Designing an antibody Fv against a Methanomicrobiales plasmid stabilisation system protein

The most distinctive residue of this site is an arginine at the end of a helix, just before a short loop leads into a second helix. It offers a positive charge, a long side chain to pack against and an accessible backbone. It belongs to the target, a plasmid stabilisation system protein from Methanomicrobiales.

Target sequence: MRYTLIYSKRAQRKLKRLPEEAAARIVRALELLAEEEYPHLQVKRLTNLPLFSLRVGTHRVILAFEHRQLVIMAVALDHRKNAYDNL

Starting Fv: VH: QVQLVQSGAEVKKPGASVKVSCKASGYDLRSIIINWVRQAPGQGLEWMGDINMNSGDTQYDKKFQGRVTMTRDTSISTAYMELSRLRSDDTAVYYCARSHNLGGILLSLIVWGQGTTVTVSS VL: DIQMTQSPSFLSASVGDRVTITCRASQGIDEGLAWYQQKPEKAPKRLIYAADTLSSGVPSRFSGSGSGTEFTLTISSLQPEDFATYYCQQYYSYPWTFGQGTKLEIK

The two are predicted to dock like this:
Amino acid sequence: MRYTLIYSKRAQRKLKRLPEEAAARIVRALELLAEEEYPHLQVKRLTNLPLFSLRVGTHRVILAFEHRQLVIMAVALDHRKNAYDNL
Amino acid sequence: QVQLVQSGAEVKKPGASVKVSCKASGYDLRSIIINWVRQAPGQGLEWMGDINMNSGDTQYDKKFQGRVTMTRDTSISTAYMELSRLRSDDTAVYYCARSHNLGGILLSLIVWGQGTTVTVSS
Amino acid sequence: DIQMTQSPSFLSASVGDRVTITCRASQGIDEGLAWYQQKPEKAPKRLIYAADTLSSGVPSRFSGSGSGTEFTLTISSLQPEDFATYYCQQYYSYPWTFGQGTKLEIK
């Protein structure tokens, strides 16, 4: 079953400020995830939060599953500490 | 490594048509929008319209609606802009420029072609 | 259509000067604004996008600010290679529109 992608305003603003190639890779990865039969198997659940993460290149995407929607909450640079600071 | 390479200069008479090409190299075409922007001598930049390289969908500024046709050939990664019924005030440099539409998120013009001079003289 | 009004149209300055160019949109465009530099007989080059984000390879002396309807491009210490024409452009909604340009010349 396909999910509908929803981007939070925070995620949209971040994507608009990324280098275009990075933004394109992230959006493509999310479109593919939304088409997966079992998208929850392709992402990592965050400790103590009802949120998930997906790594794309040097970035990490924080997302939630809401009924038939895949809600993109945040996009952050993925190094050992910073991906989770935006939550 | 991303480049837009345009066809060479053209000289046309009023009433003729011109077709300018723009070859996009080094890309995945799925999100790419090729925009056409012109600049008359000594003047500013004027957006004419764009084409989605994946779908072929077009949008034209109303000023050019009915005279402009934008097309693409995905097999050679090339966009085309054809302007018909040329007038002397169509004399300009015509640029192609790349933008993206990422799931409805519009990104700015990133890369510009070198420009194609079109001279319309009586 | 969203009209972009750029000022000044012409600016004369010396190397080392701080230069500010403004751009006003006829309606709100959020952060959907880019700044371009164009030298004679060359294609425009993007300097700033999303109102304040520096393009890759652009010197840090360039900066952008603003949101909604008022935007500025600032060059903190003008260099010889910065003498060019500058354009703002909205990409918030179609049709896309440019400011009239600011020609920056050496004093």
């Amino acid at each position: 079953m396909r999910y509908t992608l929803i981007y939070s305003k925070r995620a949209q603003r971040k994507l608009k400020r990324l280098p275009e190639e990075a933004a394109a890779r992230i959006v493509r990865a999310l479109e593919l995830l939304a088409e997966e039969e079992y998208p929850h198997l392709q992402v990592k659940r965050l400790t103590n939060l009802p949120l998930f993460s997906l790594r794309v290149g040097t970035h990490r995407v924080i997302l939630a599953f809401e009924h038939r929607q895949l809600v993109i909450m945040a996009v952050a640079l993925d190094h050992r500490k910073n991906a989770y600071d935006n939550l | 490594q991303v480049q837009l390479v345009q066809s060479g200069a053209e000289v046309k008479k009023p009433g003729a048509s011109v077709k300018v090409s723009c070859k996009a190299s080094g890309y995945d075409l799925r999100s790419i929008i090729i925009n056409w922007v012109r600049q008359a001598p000594g003047q500013g930049l004027e957006w004419m319209g764009d084409i989605n390289m994946n779908s072929g969908d077009t949008q034209y500024d109303k000023k050019f609606q009915g005279r402009v046709t934008m097309t693409r050939d995905t097999s050679i990664s090339t966009a085309y802009m054809e302007l018909s019924r040329l007038r002397s005030d169509d004399t300009a440099v015509y640029y192609c420029a790349r933008s993206h539409n990422l799931g409805g998120i519009l990104l700015s013009l990133i890369v510009w072609g070198q420009g194609t001079t079109v001279t319309v003289s009586s | 259509d969203i009209q972009m009004t750029q000022s000044p149209s012409f600016l004369s300055a010396s190397v080392g000067d701080r230069v500010t160019i403004t751009c006003r949109a006829s309606q709100g465009i959020d952060e959907g604004l880019a700044w371009y530099q164009q030298k004679p007989e060359k294609a425009p080059k993007r300097l700033i996008y999303a109102a304040d984000t520096l393009s890759s390879g652009v010197p840090s002396r360039f900066s952008g600010s603003g949101s909604g309807t008022e935007f500025t491009l600032t060059i903190s210490s003008l260099q010889p290679e910065d003498f060019a024409t500058y354009y703002c452009q909205q990409y918030y909604s179609y049709p896309w529109t440019f400011g009239q340009g600011t020609k920056l010349e050496i004093k």

All structures and binding effects here are computed, not measured. Numbering runs sequentially along each chain instead of following an antibody scheme, and binder residues are marked VH or VL.

That arginine is target R17. In the starting model, VL Y49 and VL A50 lie against it and VL D52 forms a salt bridge with it. Nearby, VL R46 pairs with target E20, while CDR-H3 reaches across both helices. Each trial is compared with the baseline, meaning the best design so far.

The first trial is Y to F at position 49 of VL. This framework tyrosine rests against target R17 and hydrogen bonds to its backbone. After the mutation, the binder is predicted to bind far more loosely. No reliable pose emerges, but phenylalanine lacks only the hydroxyl, so losing the backbone hydrogen bond is the likely cause.

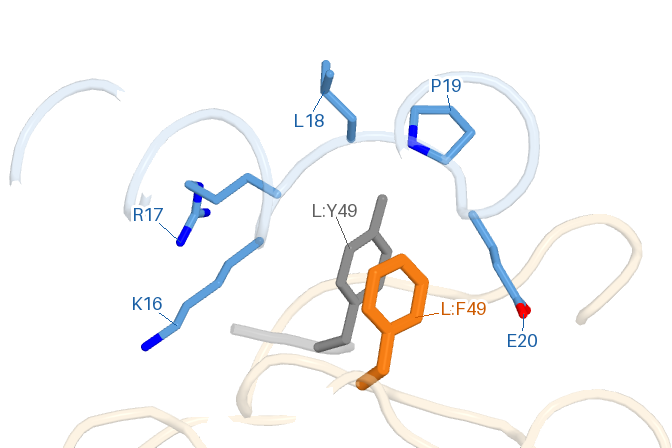
Y to F at VL position 49, with the old side chain in gray, the new one in orange and target K16, R17, L18, P19 and E20 in blue. Only one of the repeated predictions is pictured each time, with dashes for its possible hydrogen bonds; the discussion ignores those that don't recur across predictions.

Next is S to M at position 31 of VH, a CDR-H1 serine with no steady target contact. As modeled, the mutation appears to impair binding. The complex is too uncertain to show why, though extra hydrophobic length alone does not seem to help here.

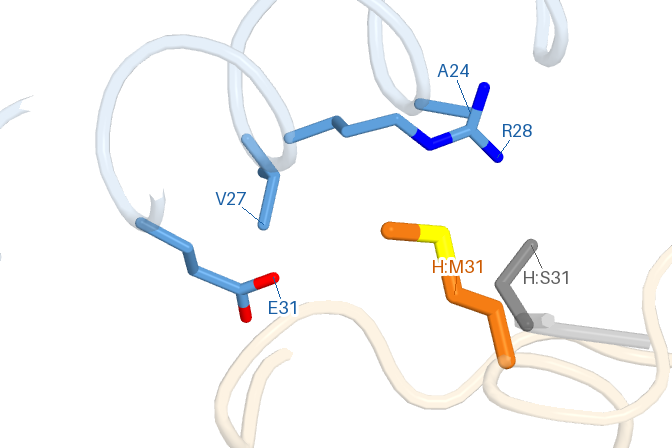
S to M at VH position 31, with target A24, V27, R28 and E31.

One residue earlier comes R to E at position 30 of VH. The arginine sits close to another positive charge, target R28. For the binder carrying this mutation, predicted association is on par with the baseline, so the arginine stays. The glutamate only grazes R28, while new packing appears between VH L29 and target E21 and between VH I105 and target L15. No salt bridge forms, which may be why reversing the charge gains so little.

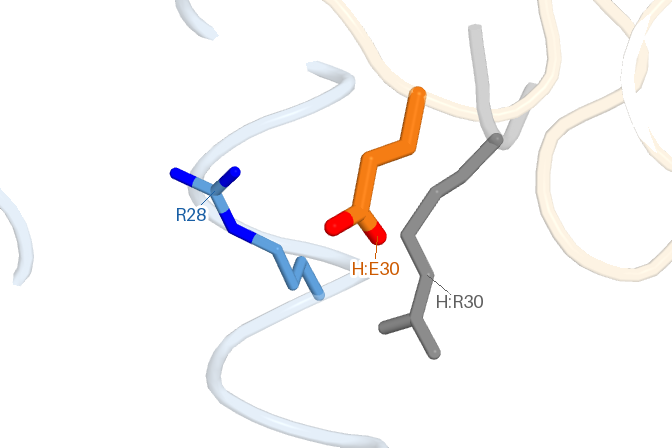
R to E at VH position 30, with target R28.

In CDR-H3, the next mutation is G to T at position 103 of VH, where the glycine lightly brushes target V27 and E31. Predicted binding is severely impaired. The variant has no dependable pose. A branched side chain may not fit so near the helix, or the loop may need backbone angles that favor glycine.

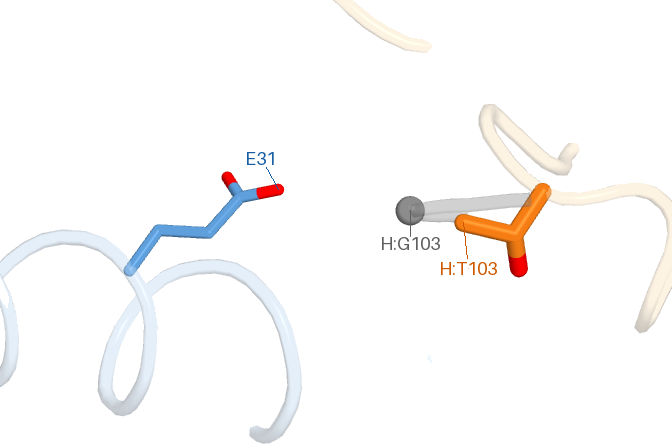
G to T at VH position 103, laid onto the baseline pose, with target E31.

The same loop then takes I to A at position 105 of VH. The isoleucine nestles against target Y7, on a strand, and Q12 and K16, on the first helix. With alanine there, the binder is expected to bind more loosely. Its placement is uncertain, but a methyl group probably cannot fill the space between the ring and those long side chains.

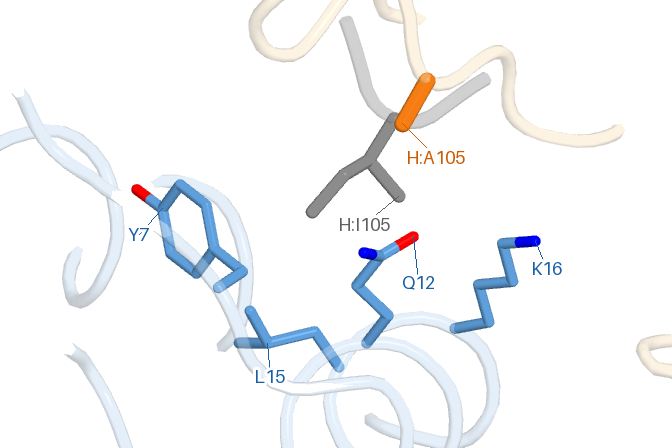
I to A at VH position 105, laid onto the baseline pose, with target Y7, Q12, L15 and K16.

Over in CDR-L2, the trial is T to W at position 53 of VL, whose threonine makes only glancing contact with target R17. In the model, this appears to impair binding greatly. No trustworthy pose results. Tryptophan may be too bulky here, disturbing the way VL Y49 and VL D52 meet R17.

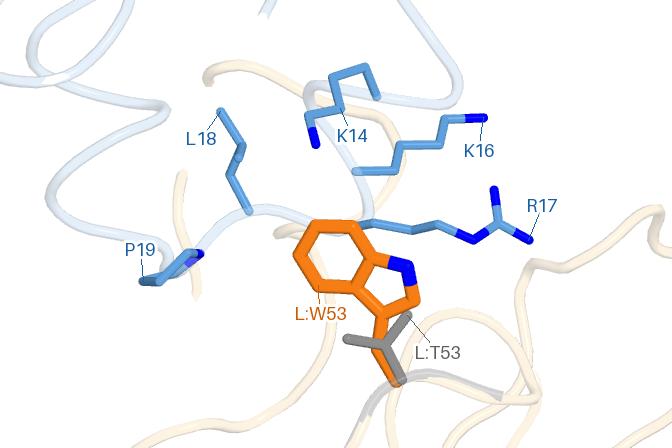
T to W at VL position 53, laid onto the baseline pose, with target K14, K16, R17, L18 and P19.

Next comes Y to N at position 49 of VL, again replacing the tyrosine that touches both the side chain and backbone of target R17. Predicted association is disfavored relative to the baseline, and the new contacts cannot be read with confidence. Asparagine can hydrogen bond but is probably too short to stand in. Both replacements remove a hydroxyl held at ring's length, although the contacts do not explain why phenylalanine fares worse.

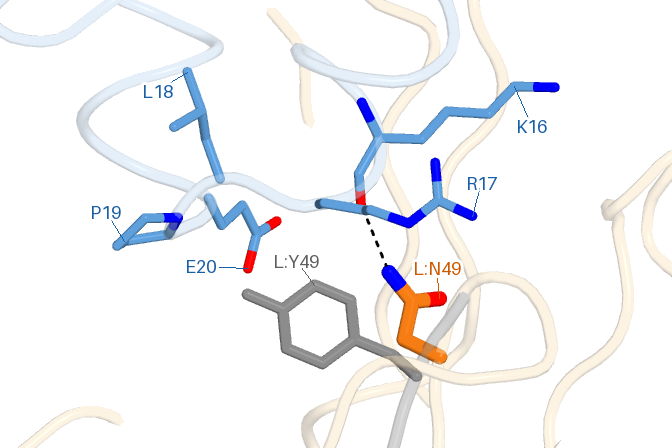
Y to N at VL position 49, with target K16, R17, L18, P19 and E20.

The following trial is S to A at position 108 of VH, a CDR-H3 serine that just reaches target E20. Computed binding is impaired, and the model settles on no clear pose. Since the serine contributes so little direct contact, its hydroxyl may matter for the shape of the loop.

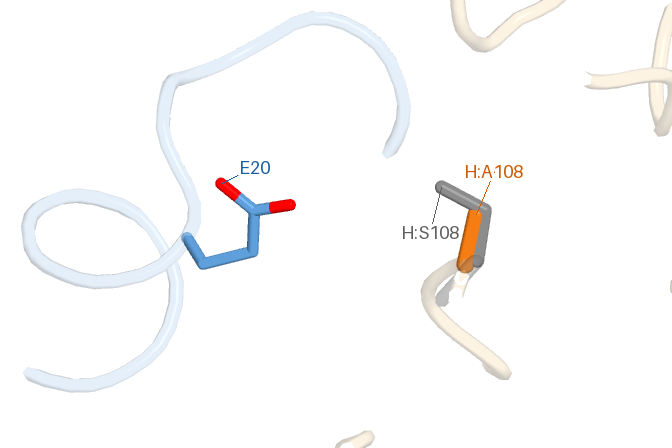
S to A at VH position 108, with target E20.

Back in CDR-H1, R to I at position 30 of VH replaces the arginine near target R28. After this mutation, the binder is predicted to bind more loosely. There is no reliable pose to inspect. With glutamate tolerated and isoleucine not, the position may prefer a flexible polar side chain of either charge to a branched hydrophobic one.

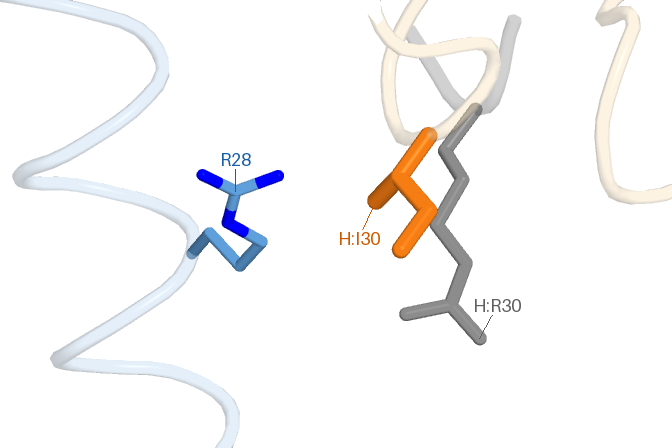
R to I at VH position 30, with target R28.

Next is S to Y at position 31 of VH, where the serine has no consistent partner on the target. As modeled, the mutation appears to enhance binding, and it joins the baseline. The tyrosine lies along the second helix against target A24, V27, R28 and E31, and hydrogen bonds to E31. A flat ring with a polar tip probably suits this partly hydrophobic, partly charged surface, and methionine offers neither feature.

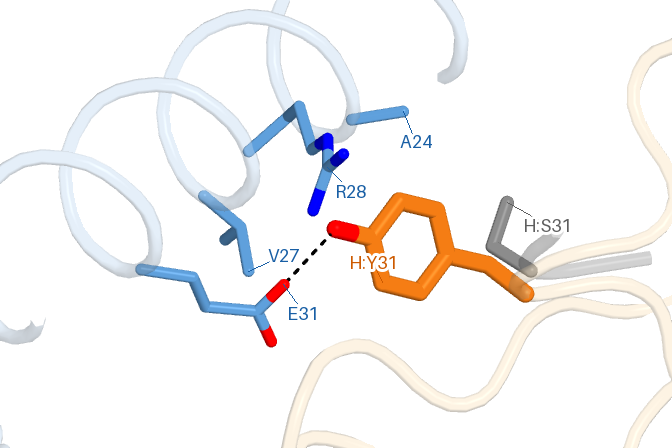
S to Y at VH position 31, with target A24, V27, R28 and E31.

In CDR-L1, the trial is G to D at position 32 of VL, a glycine without steady target contact. Predicted association is favored over the baseline, so the mutation is carried forward alongside VH Y31. The aspartate forms a salt bridge with target K16. CDR-H3 already packs against that lysine, and giving its charge a partner is the likely source of the gain.

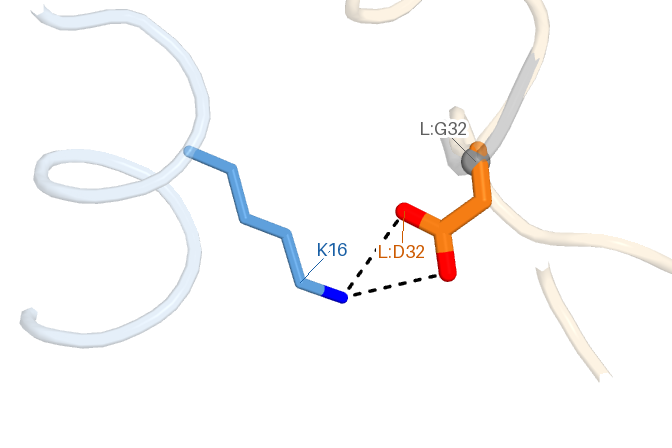
G to D at VL position 32, with target K16.

On this baseline, Y to F at position 49 of VL is tried again. The tyrosine now hydrogen bonds to the backbone of target R17 and L18 while resting against R17. Predicted binding is impaired, and the tyrosine stays. This time the pose is readable: phenylalanine keeps the packing on R17 and loses the hydrogen bonds. That supports the inference that the hydroxyl itself matters, since backbone groups at a helix end often lack partners within their own protein.

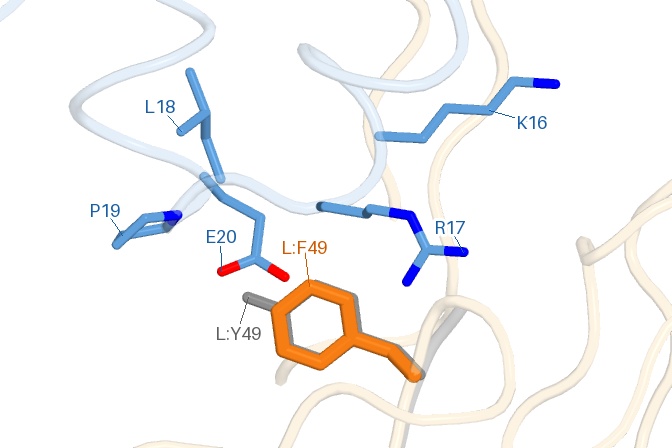
Y to F at VL position 49, with target K16, R17, L18, P19 and E20.

Near the end of CDR-H3 comes I to D at position 110 of VH. The isoleucine lies against target E20. After the mutation, the binder is predicted to bind tighter, and the aspartate enters the baseline. It still touches E20, placing like charges close together, and VH H100 regains the contact with E20 that it has in the starting model. These contacts do not fully explain the gain. The aspartate may help organize the loop base, with VL R46 tempering the repulsion, but that is conjecture.

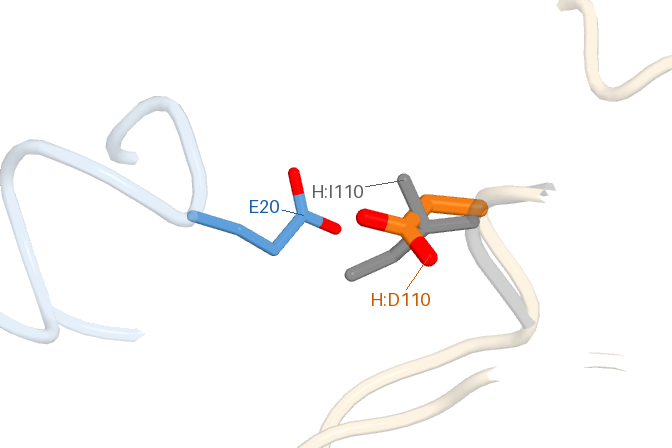
I to D at VH position 110, with target E20.

The next mutation is S to Q at position 108 of VH, the serine at the fringe of target E20. In the model, it appears to impair binding severely. The glutamine does hydrogen bond to E20, but VH Y31 loses its packing against target A24. The longer side chain may shift the binder at a cost greater than the new bond repays. Together with the alanine result, this suggests a need for something both small and polar.

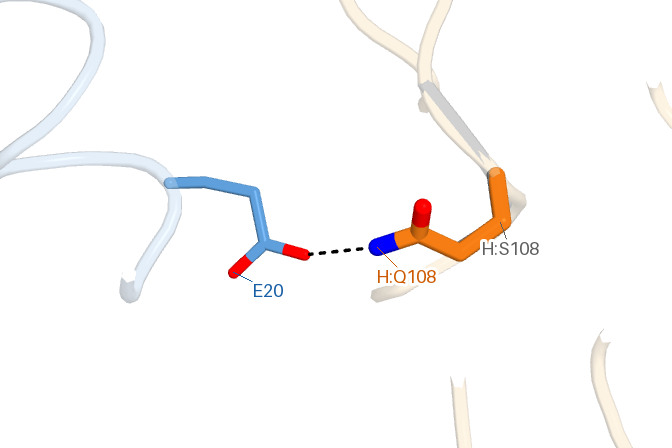
S to Q at VH position 108, with target E20.

Then comes I to N at position 105 of VH, replacing the isoleucine that sits against target Y7, Q12 and K16. Predicted association is strongly disfavored relative to the baseline, with no dependable pose. Asparagine is nearer in size than alanine but polar, so the two results together point to a need for hydrophobic bulk.

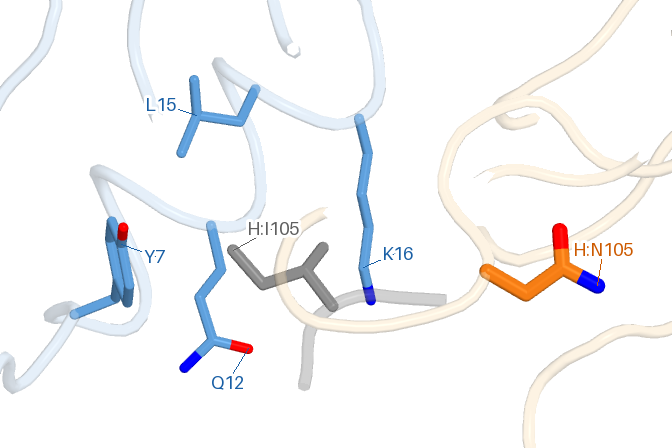
I to N at VH position 105, laid onto the baseline pose, with target Y7, Q12, L15 and K16.

Next door is L to F at position 106 of VH, where the leucine only skims target K16. Predicted binding is essentially preserved, and the baseline keeps its leucine. Phenylalanine makes the same marginal contact, so the position probably contributes little directly to the interface.

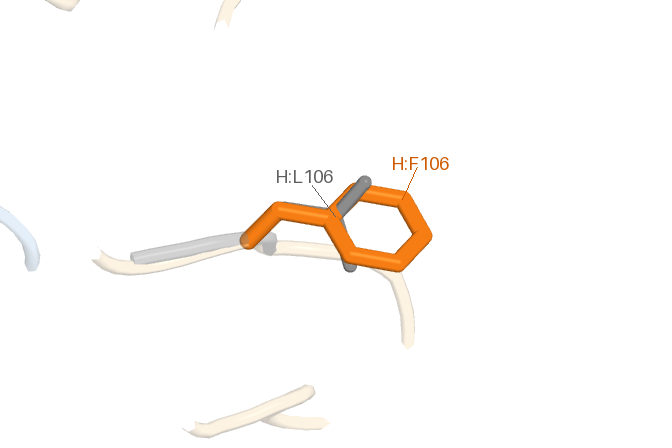
L to F at VH position 106, with no target residue close enough to be drawn.

The best design overall carries S to Y at position 31 of VH, G to D at position 32 of VL and I to D at position 110 of VH. It is predicted to bind far better than the start, and its interface is modeled with confidence.

Final Fv: VH: QVQLVQSGAEVKKPGASVKVSCKASGYDLRYIIINWVRQAPGQGLEWMGDINMNSGDTQYDKKFQGRVTMTRDTSISTAYMELSRLRSDDTAVYYCARSHNLGGILLSLDVWGQGTTVTVSS VL: DIQMTQSPSFLSASVGDRVTITCRASQGIDEDLAWYQQKPEKAPKRLIYAADTLSSGVPSRFSGSGSGTEFTLTISSLQPEDFATYYCQQYYSYPWTFGQGTKLEIK

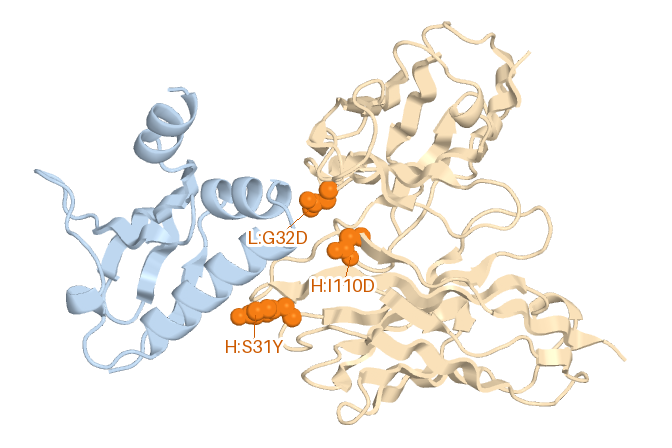
The whole final complex, with the target in pale blue, the binder in pale orange and the side chains that differ from the start as orange spheres.

Around the first helix and the loop after it, the predictions favor acidic partners for the target's basic residues: VL D32 for K16 and VL D52 for R17. They also favor tyrosine at VL 49, whose hydroxyl reaches the backbone of target R17 and L18. CDR-H3 supplies the hydrophobic packing, with VH I105 against target Y7, Q12 and K16. VH L107 on target K16 and VH L102 on target A23, A24 and V27 add to it, though neither is tested here.

Along the second helix, the predictions favor tyrosine at VH 31, combining packing with a hydrogen bond to target E31. Target E20 is met by VL R46 and VH H100, and aspartate is preferred to isoleucine at VH 110 despite its charge. VH 30 accepts arginine or glutamate, and VH 106 leucine or phenylalanine.

The predictions argue against dropping the hydroxyl at VL 49, making VH 105 small or polar, and placing isoleucine at VH 30 or methionine at VH 31. They also favor keeping VH G103, VH S108 and VL T53. These small residues hardly touch the target, yet the larger replacement tried at each is predicted to weaken binding sharply.